# Fitting a nanobody to a Streptomyces DUF5988 protein

How does a binder cover a surface where oily and aromatic side chains lie among charges and polar backbone? Burying hydrocarbon is generally favorable, but burying a polar group costs energy unless it finds a partner. That is the problem posed by this site on a DUF5988 family protein from an unclassified Streptomyces. Nothing here is measured: structures and binding effects alike are computational predictions.

Target, possibly one domain of the protein: MKPANVNTILRGGSMGSKPVDERLFHVKDPAEDVLKIFLGNRYEHYYPTVDVEELDGRALHIFDWSHNTYVAE

Starting nanobody: QVQLVESGGGVVQTGDSLMLSCTVSGHTFGDFTVGWFRQTPRKQREFVAAIRWLDGSTIYGNSVKGRFTVSRDNAKNMVYLRMNSLKPEDTAVYFCAVNLAMGQDESDENVYNYWGQGTQVTVSS

Predicted structure:
Amino acid sequence: MKPANVNTILRGGSMGSKPVDERLFHVKDPAEDVLKIFLGNRYEHYYPTVDVEELDGRALHIFDWSHNTYVAE
Amino acid sequence: QVQLVESGGGVVQTGDSLMLSCTVSGHTFGDFTVGWFRQTPRKQREFVAAIRWLDGSTIYGNSVKGRFTVSRDNAKNMVYLRMNSLKPEDTAVYFCAVNLAMGQDESDENVYNYWGQGTQVTVSS
């Protein structure tokens, strides 16, 4: 099994309270892309920041929780 | 965490069909994508097919479109890859993988968070 090629880490929202290994993602353009995570009844939106966090010698772009959008019932 | 286990690999002849299975277990986020990739010694890992868990929508790599079908069974936590009209070029280790994020390029191996250990498929001429 190969490890994922991660370049981002999520901060805030529901993901911010999870262990580090569950908050690591890859985005194609860390300056422009947005990540959406589906959490049952909602999408949590994570936007790029200028902040960087170092993990195991790698610089990870920090993406902050911005807002949620909810699925209509 | 998510665990993935592939099965169903083996040796077959050109023109045969084979079905691979992937068991998805552990904590997922309610919706996610399962992708199939394959690896040969000469090439980077190649995208094969993907399926979105909740709505069942699919995408296929150009080299397998029309020959391979990806499907899932939500109740059994299974994803299947049916491979028809197999060619020697399909010989590879096949991996299933899970992408937990939405709105990303599902053909890009880098977006997948969890990977299985792979199952060998060998197609004899």

Numbering runs sequentially along each chain, without an antibody scheme. Every mutation is in the binder, and each mutant is compared with the parent, the best design so far.

## CDR3 around target Phe25 and His26

Q: True or false: with Asn110Asp, the binder is predicted to bind less well than the parent.

A: False; it is predicted to bind about as well. Asn110 touches target His26 and hydrogen-bonds to target Asn5. The similarly shaped aspartate touches both without that bond, which suggests the bond contributes little. The parent stays.

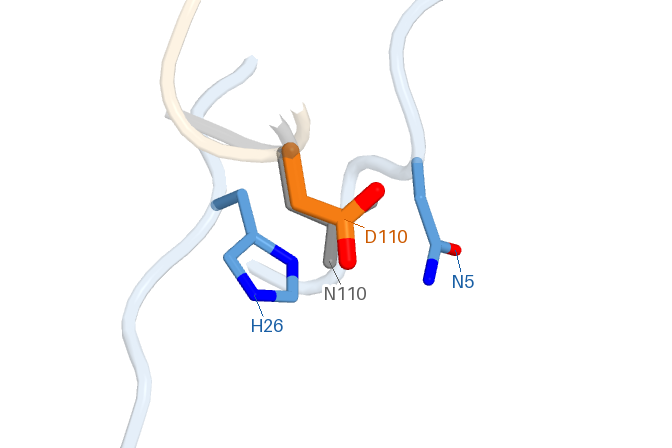
Asn110Asp beside target Asn5 and His26, with the old side chain gray, the new one orange and target residues blue. Throughout, dashed lines are the polar contacts of just the one model drawn; a bond that most other predictions lack is treated as absent in the text.

Q: After Ala101Tyr, does predicted binding go down?

A: Yes, it goes down, and the mutation is dropped. Ala101 rests its methyl group against target Phe25. The tyrosine mutant cannot be placed reliably, so its contacts are unknown, but a large ring may simply not fit.

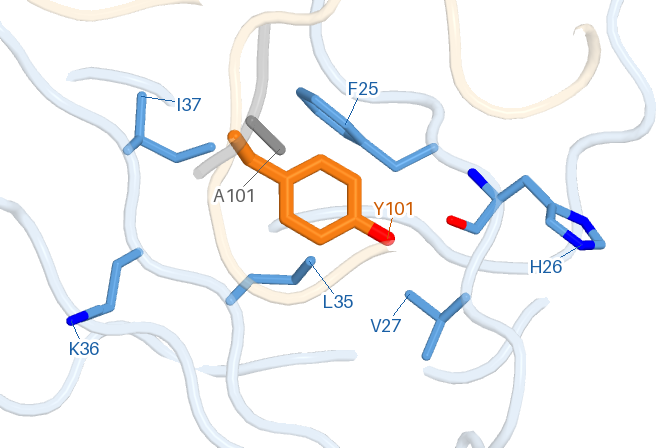
Ala101Tyr with target Phe25, His26, Val27 and Leu35 to Ile37.

Q: Would Asp108Arg be expected to disrupt binding?

A: Yes, predicted binding suffers, and Asp108 stays. It only grazes target His26, and the arginine mutant has no dependable pose. A longer side chain of opposite charge might unsettle the loop, though the contacts cannot show this.

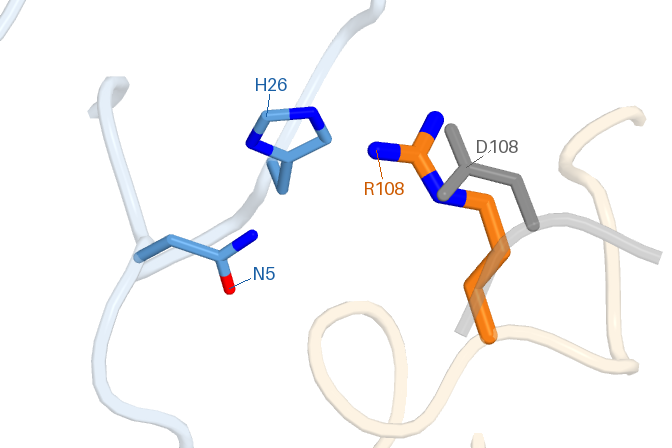
Asp108Arg near target Asn5 and His26.

Q: Where does Asn113Asp land relative to the parent in the predictions?

A: Below it, so Asn113 stays. The asparagine lies lightly against target Leu24 and Phe25, and the mutant's placement is uncertain. Aspartate adds a charge and removes a side-chain hydrogen-bond donor, either of which could be costly beside these nonpolar residues.

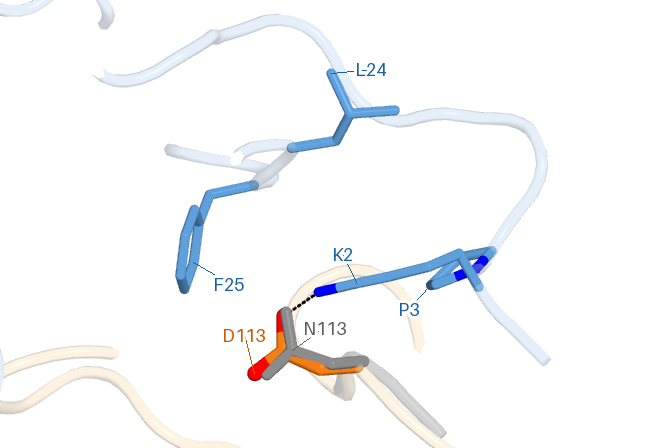
Asn113Asp with target Lys2, Pro3, Leu24 and Phe25.

## Along the target strand from Leu35

Q: Weaker or stronger, as modelled: the binder with Gln104Phe?

A: Weaker, and it is set aside. Gln104 leans on target Leu35, which might seem to invite a hydrophobic replacement. Yet the mutant yields no trustworthy arrangement, perhaps because a rigid ring cannot replace a flexible chain with a polar tip.

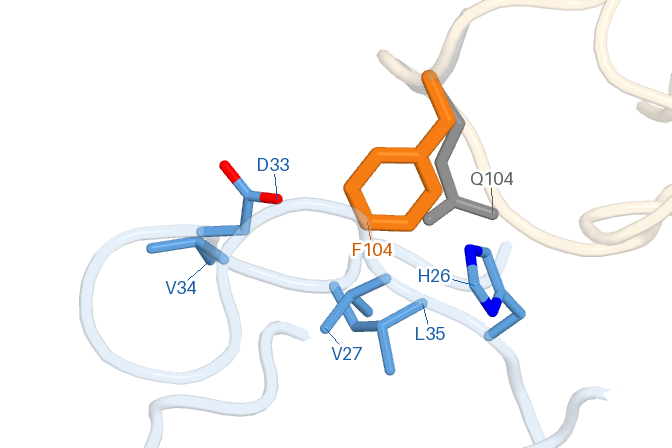
Gln104Phe with target His26, Val27, Asp33, Val34 and Leu35.

Q: Would Leu54Val count as an affinity-maturing change in the predictions?

A: No, predicted affinity stays about flat, and the parent stands. Leu54 in CDR2 touches target Phe38, while the shorter valine makes no lasting contact. Binder Gly30 gains a backbone-to-backbone hydrogen bond with Phe38, possibly offsetting the loss.

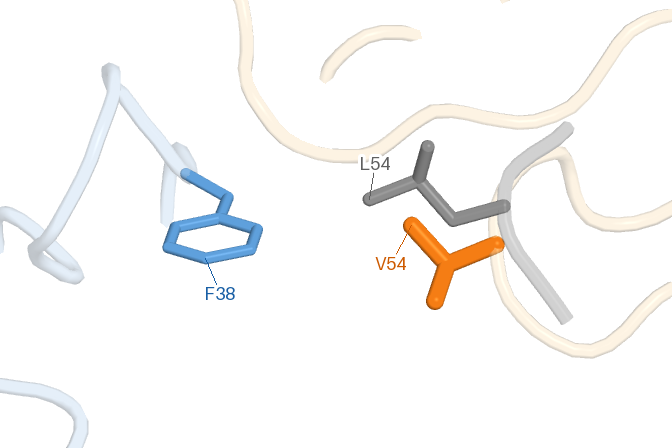
Leu54Val beside target Phe38.

Q: True or false: Met102Phe leaves the binder with poorer predicted binding than the parent.

A: False; predicted binding improves, and this mutant becomes the parent. Both residues form a backbone-to-backbone hydrogen bond with target Lys36 and nestle against target Lys36, Phe38 and Tyr43. Binder Gln104 also gains contact with target Val27. With the same partners at position 102, the likely advantage is fit: a flat, rigid ring suits two aromatic neighbors and lysine's hydrocarbon stem.

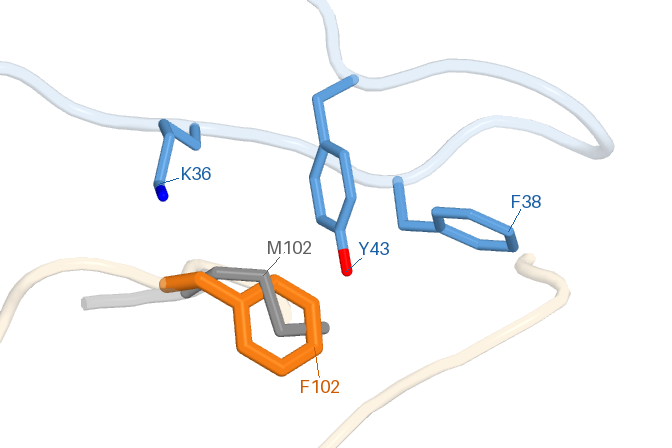
Met102Phe among target Lys36, Phe38 and Tyr43.

Q: Does computed binding fall after Leu100Ile?

A: No, it stays roughly level, so Leu100 remains. Leucine brushes target Phe25, Lys36 and Ile37, whereas isoleucine settles more firmly on Phe25 alone. Either hydrophobic isomer appears to serve.

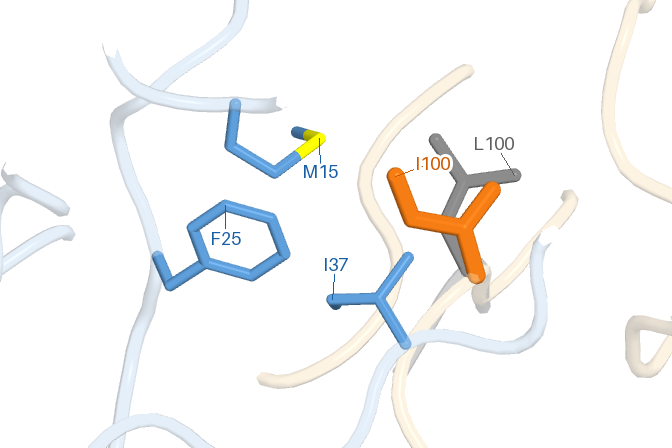
Leu100Ile with target Met15, Phe25 and Ile37.

Q: Would Gly30Ser disrupt binding in the model?

A: No, it enhances predicted binding and joins Phe102 in the parent. Gly30 in CDR1 hardly reaches target Phe38. Serine contacts target Phe38 and Gly40 and hydrogen-bonds to the Gly40 backbone, so a small hydroxyl side chain plausibly fills a gap while finding a polar partner. Elsewhere, binder Phe29 picks up contact with target Lys18, and binder Leu100 with target Phe25.

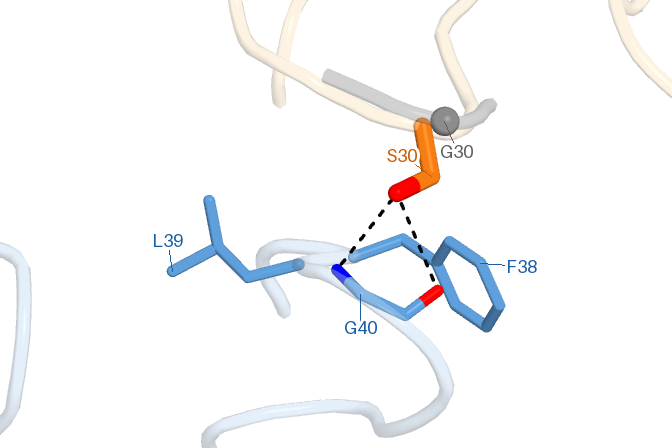
Gly30Ser beside target Phe38, Leu39 and Gly40.

Q: Where is Phe102Tyr predicted to land against the parent?

A: Far below it, so Phe102 stays. Tyrosine keeps the backbone bond to target Lys36 and the contacts with Lys36 and Tyr43, but loses target Phe38. Two hydrogen bonds also vanish: binder Arg52 to target Tyr43, and binder Gln104 to the backbone of target His26. The added hydroxyl probably displaces the ring from a spot that accepts nonpolar methionine and phenylalanine.

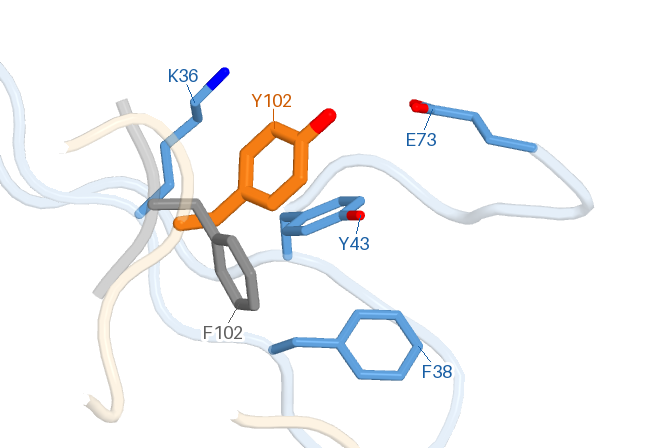
Phe102Tyr with target Lys36, Phe38, Tyr43 and Glu73.

## Target Phe25, His26 and the nearby helix

Q: Is the binder with Ala101Val modelled as weaker or stronger?

A: Weaker, and alanine stays. Valine keeps the contact with target Phe25 and adds target Leu35, but binder Gln104 loses Leu35 and binder Phe29 loses target Lys18. Since tyrosine also fares worse here, space seems tight, and even modest bulk may push other contacts apart.

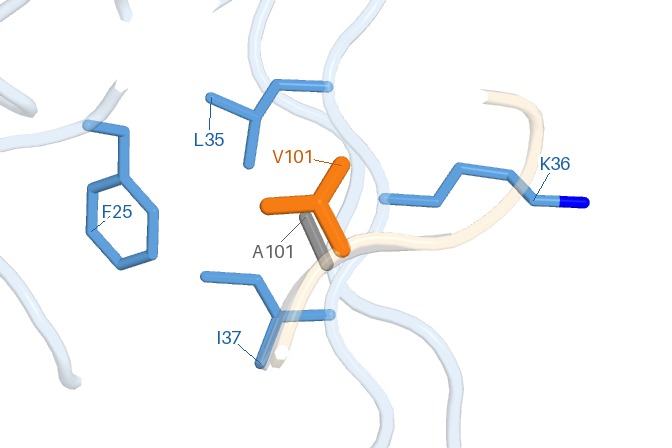
Ala101Val with target Phe25, Leu35, Lys36 and Ile37.

Q: Is Asn110Ser expected to mature affinity?

A: No, it sharply erodes predicted affinity and is discarded. In this parent Asn110 simply touches target His26. Serine keeps that contact and adds a hydrogen bond to it, but binder Gln104 loses its bond to the His26 backbone. The shorter side chain may shift the loop in a way that aspartate does not. One new hydrogen bond is no guarantee of a better interface.

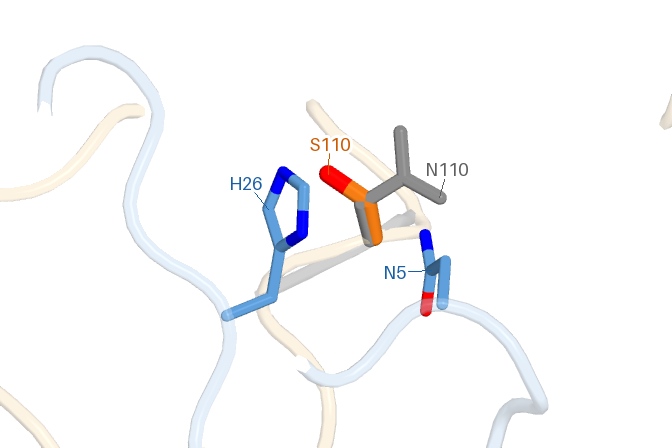
Asn110Ser near target Asn5 and His26.

Q: True or false: with Tyr114Phe, modelled binding falls short of the parent's.

A: False; modelled binding is better, and Phe114 is carried forward. Tyr114 only skims target Asp21 and Glu22 in a helix, whereas phenylalanine sits against both. Binder Thr28 gains a hydrogen bond to target Lys18, and binder Phe29 reaches target Glu22. Removing the hydroxyl may let the ring approach the hydrocarbon parts of these acidic residues, bringing CDR1 closer too.

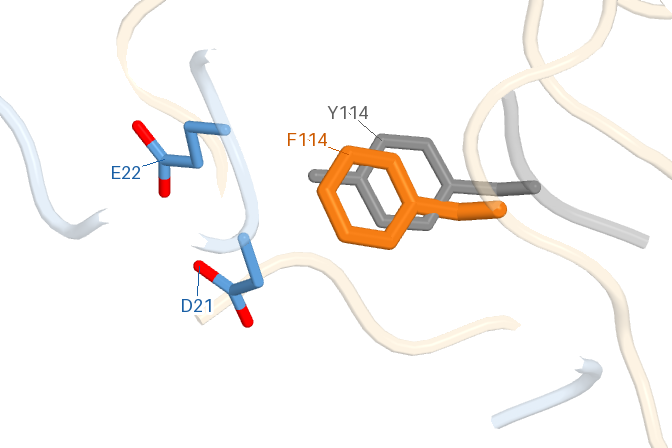
Tyr114Phe beside target Asp21 and Glu22.

## The CDR loops and the rim of the site

Q: After Asn99Leu, is binding predicted to drop?

A: No, it is predicted to rise, and Leu99 enters the parent. Neither residue keeps a contact with the target, so contacts do not explain the gain. Leucine might support the shape of CDR3 from within the binder.

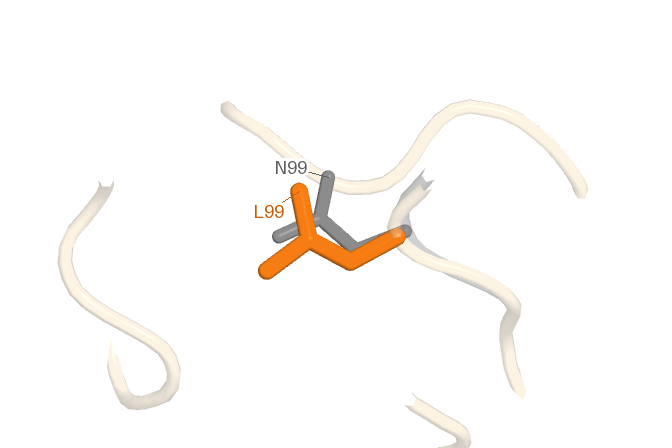
Asn99Leu, with no target residue close enough to be drawn.

Q: Would Asn110Asp, made in the current parent, be predicted to disrupt binding?

A: No, predicted binding looks undisturbed, and Asn110 is retained. Both side chains touch target His26. Alongside the serine result, this suggests that size and shape matter more here than charge.

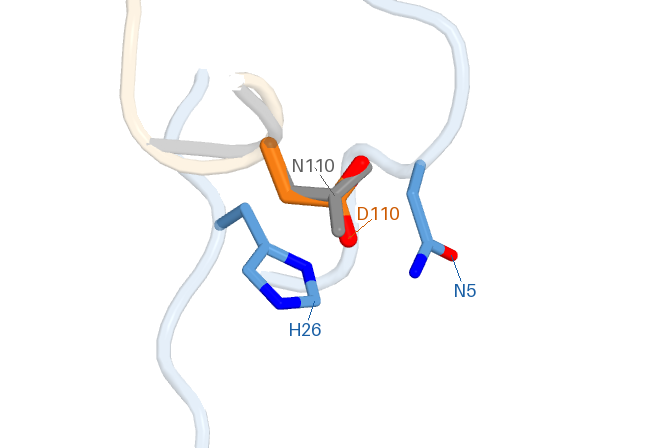
Asn110Asp in the current parent, near target Asn5 and His26.

Q: Where does the computation place Arg52Glu relative to the parent?

A: About on par, so the parent is unchanged. Arg52 in CDR2 hydrogen-bonds to target Tyr43, while glutamate has no persistent target contact. Losing the bond and reversing the charge cost little, perhaps because water can readily replace the partner.

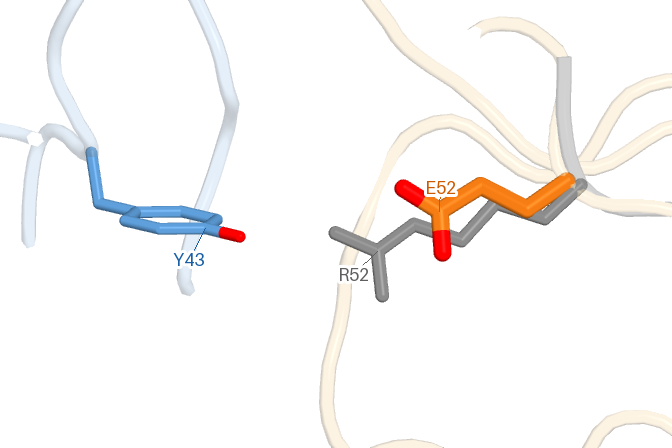
Arg52Glu near target Tyr43.

Q: Weaker or stronger in prediction: the binder with Arg52Leu?

A: Neither, and Arg52 stays. Leucine likewise gives up the bond to target Tyr43 and finds no replacement. Positive, negative and nonpolar residues all fare alike, so that bond seems dispensable and is unlikely to explain the Phe102Tyr result alone.

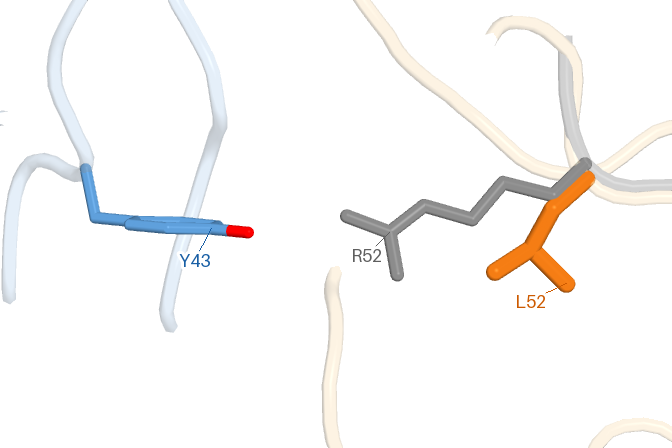
Arg52Leu near target Tyr43.

Q: Would Tyr112Leu be considered affinity-maturing, going by the model?

A: No, predicted affinity falls steeply, and Tyr112 stays. It makes only a glancing contact with target Pro3, too little to explain the drop, and the mutant cannot be positioned with confidence. The ring may brace CDR3 in its binding shape.

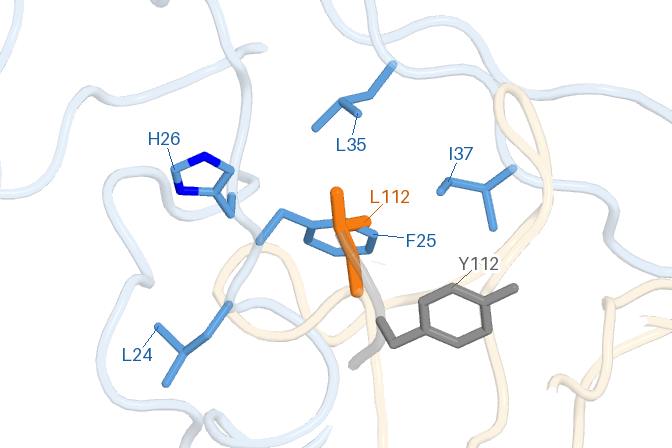
Tyr112Leu laid onto the earlier design's pose, with target Leu24, Phe25, His26, Leu35 and Ile37.

## The whole interface

The best design carries Gly30Ser + Asn99Leu + Met102Phe + Tyr114Phe. It is predicted to bind far better than the starting nanobody, with moderate confidence in the modelled interface.

Its sequence: QVQLVESGGGVVQTGDSLMLSCTVSGHTFSDFTVGWFRQTPRKQREFVAAIRWLDGSTIYGNSVKGRFTVSRDNAKNMVYLRMNSLKPEDTAVYFCAVLLAFGQDESDENVYNFWGQGTQVTVSS

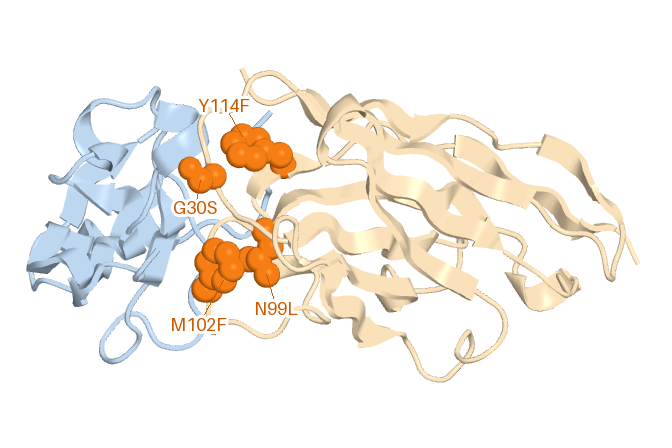
The final complex, with the target pale blue, the binder pale orange and the side chains that differ from the start as orange spheres.

The predictions favor a binder that grips the target strand from Lys36 to Leu39 with both CDR3 and CDR1. Binder position 102 bonds to the Lys36 backbone and does best with a nonpolar aromatic ring among target Lys36, Phe38 and Tyr43. Position 30 benefits from a small hydroxyl side chain that reaches the target Gly40 backbone. Beside it, binder Phe29, never varied, covers target Met15, Lys18, Ile37 and Leu39.

Around target Phe25, the predictions favor alanine at binder position 101 and leucine or isoleucine at 100. They also favor keeping Gln104 and Asn113, which in the final model bond to the backbones of target His26 and Leu24, respectively. Position 110 takes asparagine or aspartate. Phenylalanine is preferred at 114, against target Asp21 and Glu22, and leucine at 99, away from the target. Positions 52 and 54 tolerate the changes tried.

The changes to avoid, by these predictions, are a ring hydroxyl at 102, extra bulk at 101, phenylalanine at 104, serine at 110, arginine at 108, aspartate at 113 and leucine in place of Tyr112.